The binder covers a mostly helical surface of the ISPg7 transposase from Bacteroidales, where a strip of alanines and larger hydrophobic residues runs between polar and charged side chains. It is a 64-residue minibinder made of two helices and a connecting loop. All structures and binding outcomes here come from computation, not measurement.

Target: MLKRTSKQLSMFSSLEDMLSHQHPLFQLSNKINWERFENAFSPLYCSNNARPAHPIRLMCGLLILKHLRNVSDEMVVSQWSENAYYQYFCGGLEFMPKQPCDASELVHFRNRIGEEGMELILAESIRVNTDYDNEDAINVLLAAAAYNFKKAMRVLLYLIKRINIELVSNIELVSTNFMLKYSF

Starting binder: SRQEMLENLQQKYAGYSAFADWVEAVIEVAADSDEKEAVDELKSIAKSFREFLDLMEEQIKKLQ

This is the structural model for those sequences.
Amino acid sequence: MLKRTSKQLSMFSSLEDMLSHQHPLFQLSNKINWERFENAFSPLYCSNNARPAHPIRLMCGLLILKHLRNVSDEMVVSQWSENAYYQYFCGGLEFMPKQPCDASELVHFRNRIGEEGMELILAESIRVNTDYDNEDAINVLLAAAAYNFKKAMRVLLYLIKRINIELVSNIELVSTNFMLKYSF
Amino acid sequence: SRQEMLENLQQKYAGYSAFADWVEAVIEVAADSDEKEAVDELKSIAKSFREFLDLMEEQIKKLQ
Repeated sequence: MLKRTSKQLSMFSSLEDMLSHQHPLFQLSNKINWERFENAFSPLYCSNNARPAHPIRLMCGLLILKHLRNVSDEMVVSQWSENAYYQYFCGGLEFMPKQPCDASELVHFRNRIGEEGMELILAESIRVNTDYDNEDAINVLLAAAAYNFKKAMRVLLYLIKRINIELVSNIELVSTNFMLKYSF
Repeated sequence: SRQEMLENLQQKYAGYSAFADWVEAVIEVAADSDEKEAVDELKSIAKSFREFLDLMEEQIKKLQ
């Protein structure tokens, strides 16, 4: 009779039961307000009669992990398939030994949510970051600053053109030097 | 490495601090313009920059 075996197989299906609850990613997963992302991004699909190809938590989770570990889109998607803590972080219930999506789908998701959406994701990551190690906190902080800088430059250039600020030559010189220095 | 991370963070801190000063100067110049939405957005961005600078300073202290 395989009744004990099917009980054990059923228990193997839960990431929450398998994983160490002391692991930083497990703890971080439970600190993040995932509903905040659902509420903010879900309407972006309704206005176009579109449906999300993937859960919003999966996409937001991959973006947080990508910046937390400072890796490429392709790398974070690949790492997800091998890392049970990544899968739990992204809302997984059972381990799946396959990539969750194509890396290009992260690009499409970023385009849909825009710079404001990325700022929301990174701001939530910073808010819960009282227990991060220094390397992860620095990576998220620098990513958030870079997104904020790009937004600032767009608004500054718009204002310079619209109102002929008397500091125009100084503003253009500073922004050019800063852009060359910070690799945009 | 820890030393490379410290030097990178110090460089970013100095650059973003100078940029925040410049943004705040533009806000003052543009305060009476017809571009109220853009000025308000820039004020919000400047506030976010000052918050990031405070957090960067805290991380710099931890690495030292």

Residues numbered up to 64 below are the binder's, and those above 100 are the target's. Each candidate is built on and compared with the template, the best design so far.

## Candidate 1

Lys12→Leu and Tyr16→Trp alter first-helix residues that touch target Leu142 and Tyr182, and Ala145, Phe149 and Phe178, respectively. Leu42→Ile alters a second-helix contact with Val155 and Leu156. Predicted binding is greatly reduced, and the starting design remains the template. The variant cannot be placed reliably on the target, so no contacts explain the loss.

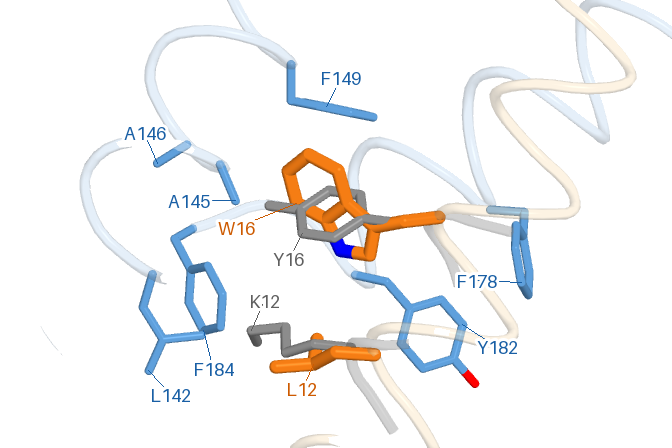
Tyr16→Trp and Lys12→Leu near target Leu142, Phe149 and Tyr182, with old side chains gray, new ones orange and target residues blue. Dashes in these pictures mark polar contacts in a single prediction; the text goes by what most predictions agree on, which may be fewer bonds.

## Candidate 2

The mutations are Leu9→Tyr, Ala30→Leu and Leu42→Gln. Leu9 rests on target Ile138 and Leu142, Ala30 grazes Ile163, and Leu42 meets Val155 and Leu156. Predicted binding is essentially unchanged, so the template stays. Tyr9 adds Glu135, Leu30 reaches Leu159, and Gln42 hydrogen-bonds to the Ala152 backbone. Lost contacts with Phe178 and Tyr182 may offset these gains.

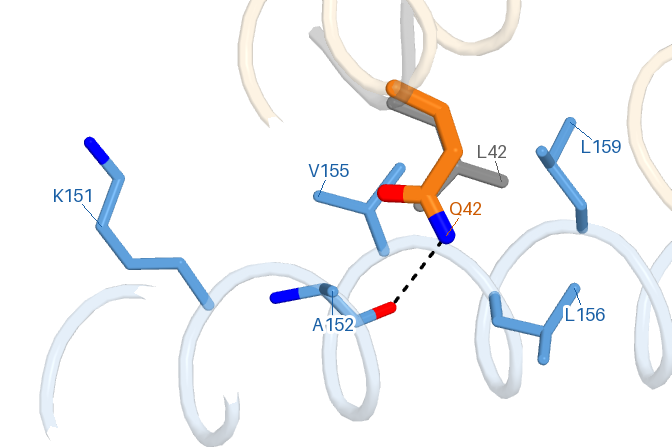
Leu42→Gln beside target Ala152, Val155 and Leu156.

## Candidate 3

Phe49→Gln replaces a second-helix ring lying against target Asn148 and Phe149, while Lys62→Arg replaces a lysine that only brushes Asn134. Predicted binding is improved, and this becomes the template. Gln49 hydrogen-bonds to Asn148 and the Ala145 backbone, and Arg62 lies against Asp133. The amide plausibly satisfies polar groups that a phenyl ring cannot, though either mutation could supply the gain.

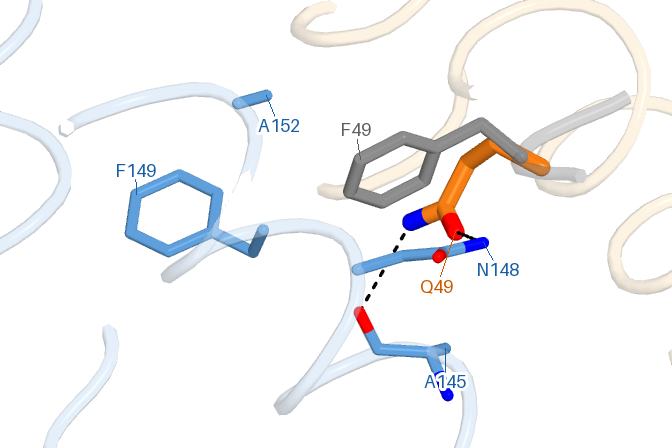
Phe49→Gln with target Ala145, Asn148 and Phe149.

## Candidate 4

Ser33→Leu changes a loop residue touching target Ile163, and Met56→Leu a second-helix residue touching Leu141 and Leu142. The candidate is about level by the score and is not kept. Leu33 adds Leu159, while Leu56 holds only Leu142, so the packing changes may cancel.

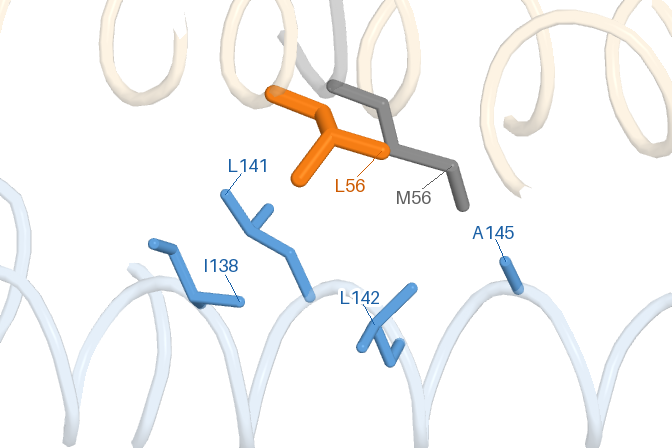
Met56→Leu near target Leu141 and Leu142.

## Candidate 5

Phe52→Asn removes a second-helix ring that contacts target Ile126, Leu141, Ala144, Ala145 and Asn148. This single mutation is predicted to improve binding and joins the template. Asn52 only skims most of those neighbors, so the contacts do not explain the gain. Perhaps the ring crowds this spot.

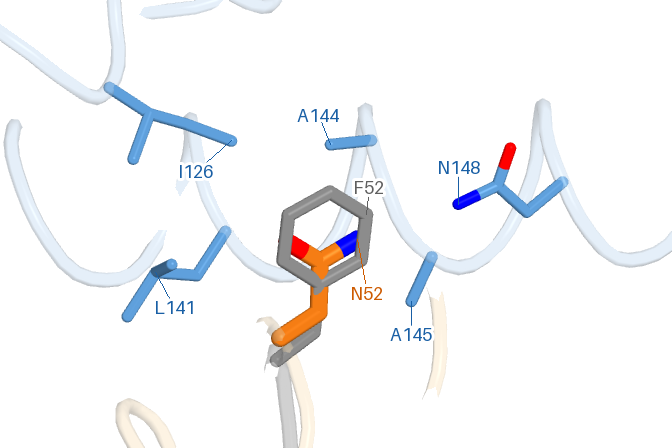
Phe52→Asn among target Ile126, Leu141, Ala144, Ala145 and Asn148.

## Candidate 6

Leu42→Phe enlarges a residue seated on target Ala152, Val155 and Leu156, and Gln49→Leu removes the amide bonded to Ala145 and Asn148. The pair is far inferior by the score and is dropped. No dependable binding geometry emerges. Crowding at 42 and lost hydrogen bonding at 49 are both possible causes.

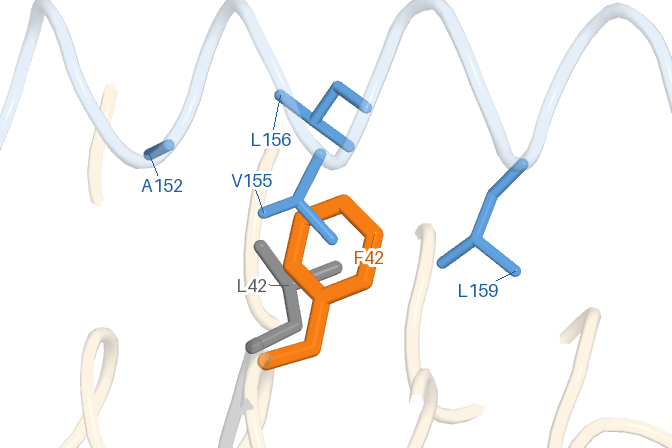
Leu42→Phe, laid onto the template's pose, by target Ala152, Val155 and Leu156.

## Candidate 7

Gln49→Phe and Arg62→Lys restore two starting residues. In the template, Gln49 bonds to target Ala145 and Asn148, and Arg62 to the Tyr132 backbone. Predicted binding is reduced, so Gln49 and Arg62 stay. Phe49 returns to Asn148 and Phe149, and Lys62 makes only glancing contact. The lost hydrogen bonds probably matter, though the two positions again change together.

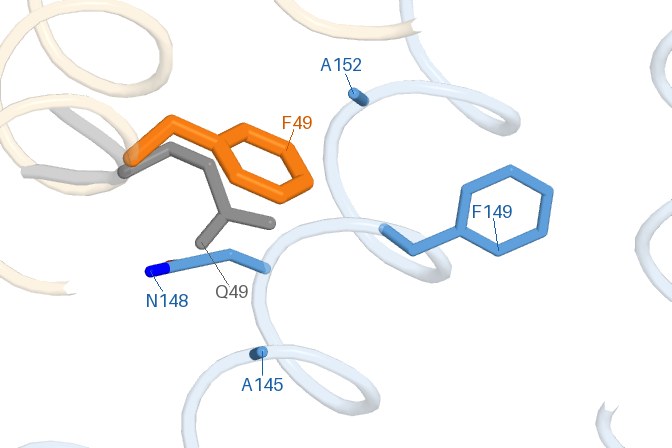
Gln49→Phe near target Ala145, Asn148 and Phe149, with the template laid onto the new pose.

## Candidate 8

Glu35→Leu removes a loop carboxylate that hydrogen-bonds to target Tyr158 and pairs with Arg162. Glu41→Asp shortens a second-helix residue that pairs with Arg154 and touches Val155. Together they are predicted to impair binding, and neither is kept. Leu35 touches Leu159 and Arg162 without polar bonds, and Asp41 has no stable contact. Losing the salt bridges is the likely cost.

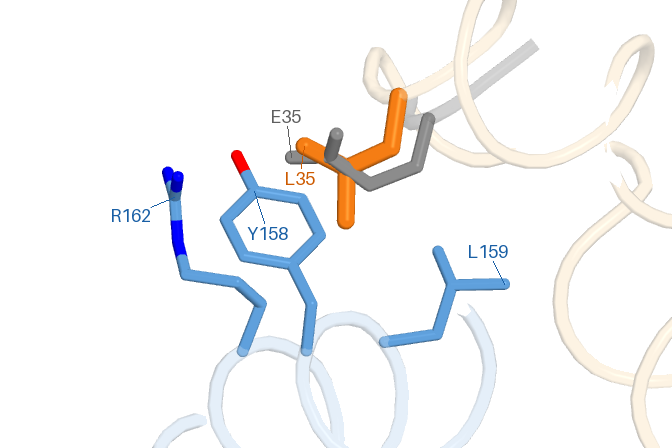
Glu35→Leu beside target Tyr158, Leu159 and Arg162.

## Candidate 9

Glu41→Pro removes the partner of target Arg154, and Asn52→Gly removes a side chain loosely touching the Ala145 area. The result is inferior by the score, and the template stands. Pro41 just grazes Val155, and Gly52 makes no lasting contact. Both residues also tend to destabilize helices, which may add to the loss.

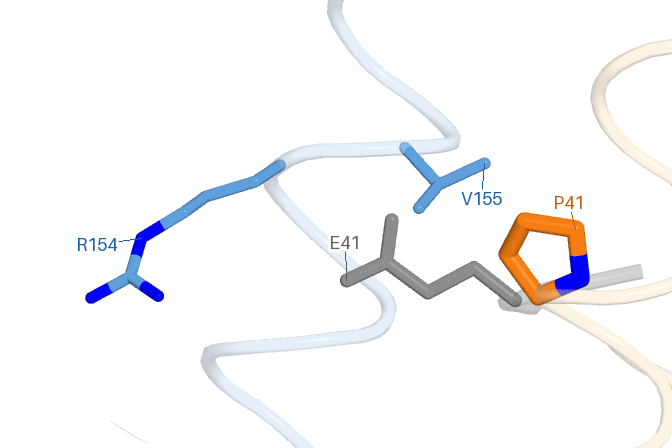
Glu41→Pro near target Arg154 and Val155.

## Candidate 10

Glu35→Asp shortens the loop acid that engages target Tyr158, Leu159 and Arg162. Predicted binding hardly moves, and Glu35 stays. Asp35 keeps the Tyr158 hydrogen bond, while the binder's Asp34 takes over the salt bridge to Arg162. The loop can apparently supply that charge from either position.

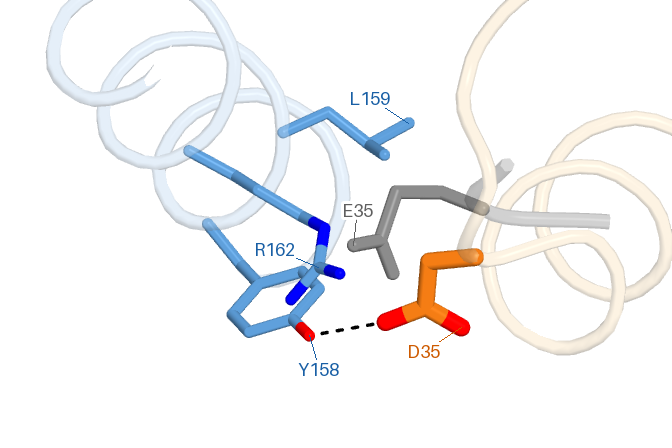
Glu35→Asp with target Tyr158, Leu159 and Arg162.

## Candidate 11

This candidate combines Leu42→Arg, Met56→Phe and Gln59→Phe. Leu42 sits on the hydrophobic patch around target Val155, Met56 touches Leu142, and Gln59 bonds to the Tyr132 backbone. Predicted binding is reduced, and all three are discarded. The rings cover Ile138, Leu141 and Leu142, but Gln59's hydrogen bond is gone and Arg42 approaches Arg162. Charge repulsion and lost polar bonds may outweigh the extra packing.

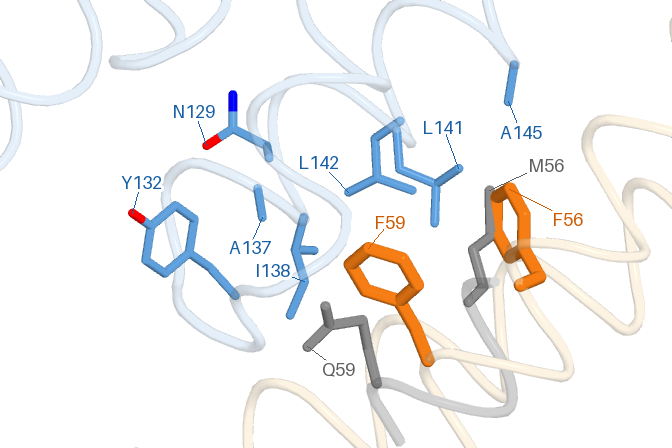
Gln59→Phe and Met56→Phe near target Tyr132, Ile138, Leu141 and Leu142.

## Candidate 12

The mutations are Leu9→Arg, Phe19→Trp and Ser33→Ala. Leu9 touches target Ile138, first-helix Phe19 nestles among Phe149, Ala152, Met153 and Leu156, and Ser33 brushes Glu166. The set is predicted to impair binding severely and is not adopted. The binder shifts, with Arg9 still on Ile138, Ala33 on Ile163 and Trp19 retaining only Phe149. The indole may be too large for this site, although it is not tested alone.

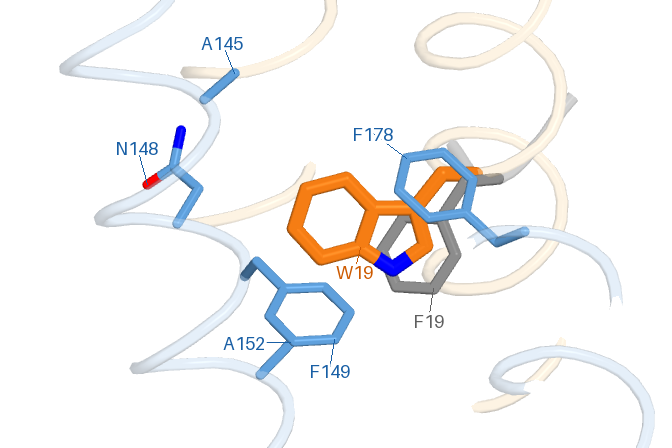
Phe19→Trp by target Phe149 and Ala152, with the template laid onto the new pose.

## Candidate 13

Leu55→Met changes a second-helix contact with target Leu141, and Gln59→Ala trims a residue that bonds to Tyr132 and touches Asp133 and Ile138. Predicted binding is about the same, leaving the template in place. Met55 adds Ile126 and Ala59 touches Tyr132, perhaps compensating for the hydrogen bonds lost at 59 and 62.

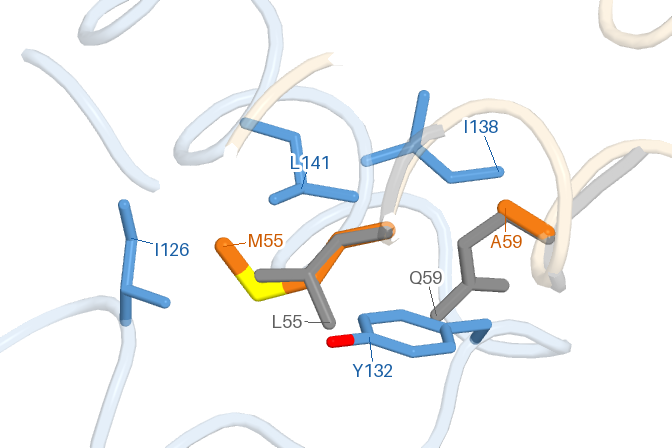
Gln59→Ala and Leu55→Met near target Ile126, Tyr132 and Leu141, with the template laid onto the new pose.

## Candidate 14

Arg62→Gln replaces the residue that bonds to the backbone of target Tyr132 and lies against Asp133. It is inferior by the score, so Arg62 stays. Gln62 touches Tyr132 without that hydrogen bond. Arginine's reach, hydrogen-bond donors and positive charge probably suit this acidic target loop.

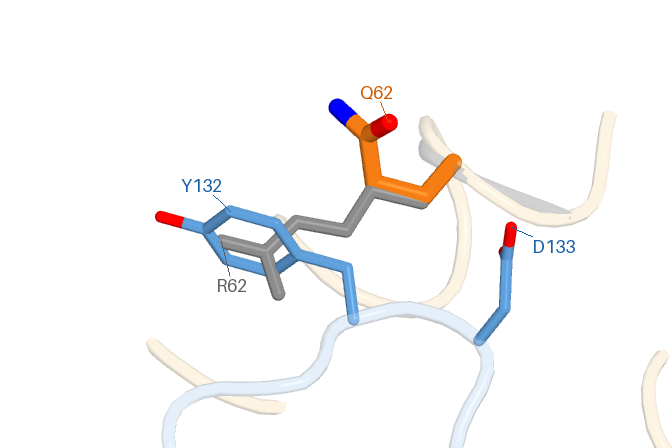
Arg62→Gln beside target Tyr132 and Asp133, with the template laid onto the new pose.

## Candidate 15

Ile45→Asp puts an acid where the second helix meets target Asn148, Lys151 and Ala152. Predicted binding is reduced, and Ile45 is retained. Asp45 pairs with Lys151 but sits near Glu119, and the bridge from Glu41 to Arg154 disappears. The new ion pair probably cannot repay the repulsion and the loss of a hydrophobic side chain.

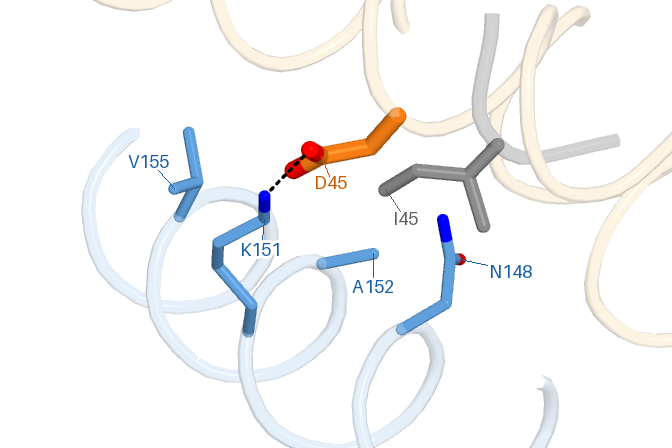
Ile45→Asp among target Asn148, Lys151 and Ala152.

## Candidate 16

Lys12→Gln, Ser48→Lys and Glu58→Lys come together. Lys12 touches target Leu142, while on the second helix Ser48 hydrogen-bonds to Asn148 and Glu58 has no persistent partner. The candidate is superior by the score and becomes the template. Gln12 keeps Leu142 and bonds to Tyr182, Lys48 forms a salt bridge with Glu119 despite nearby Lys151, and Asn52 gains a bond to the Leu141 backbone. Lys58 stays unengaged. The new polar contacts plausibly help, but no single mutation can take the credit.

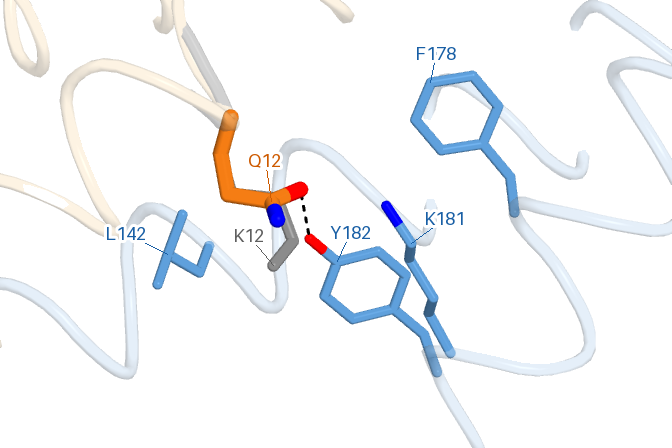
Lys12→Gln near target Leu142 and Tyr182, with the previous template laid onto the new pose.

## What the predictions favor

Candidate 16 is the best design overall, with a confidently modelled interface and predicted binding greatly improved over the start. It carries Lys12→Gln, Ser48→Lys, Phe49→Gln, Phe52→Asn, Glu58→Lys and Lys62→Arg.

Final binder: SRQEMLENLQQQYAGYSAFADWVEAVIEVAADSDEKEAVDELKSIAKKQRENLDLMEKQIKRLQ

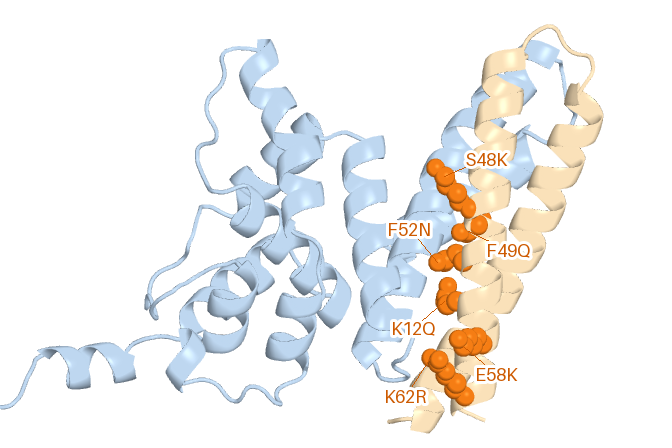
The final complex, with the target pale blue, the binder pale orange and side chains that differ from the start as orange spheres.

The predictions favor a hydrophobic center in which binder Tyr16, Phe19, Leu42 and Ile45 cover the target helix from Ala145 to Leu156. Beside it, they prefer amides to phenyl rings at 49 and 52, with the cleaner evidence at 52. Around the edge, they favor matched polar partners: a loop acid at or beside 35 for Arg162, Glu41 for Arg154, Arg62 for the Tyr132 loop and, as part of one combined change, Lys48 for Glu119 and Gln12 for Tyr182.

Aspartate at 45 and glutamine at 62 are each predicted to impair binding on their own. Evidence from combined mutations also argues against tryptophan at 16 or 19, isoleucine, phenylalanine or arginine at 42, and proline or glycine within the second helix. Extra hydrophobic contact is no dependable route to better predicted binding here, and side chains seem to do best when their size and polarity match the patch they face.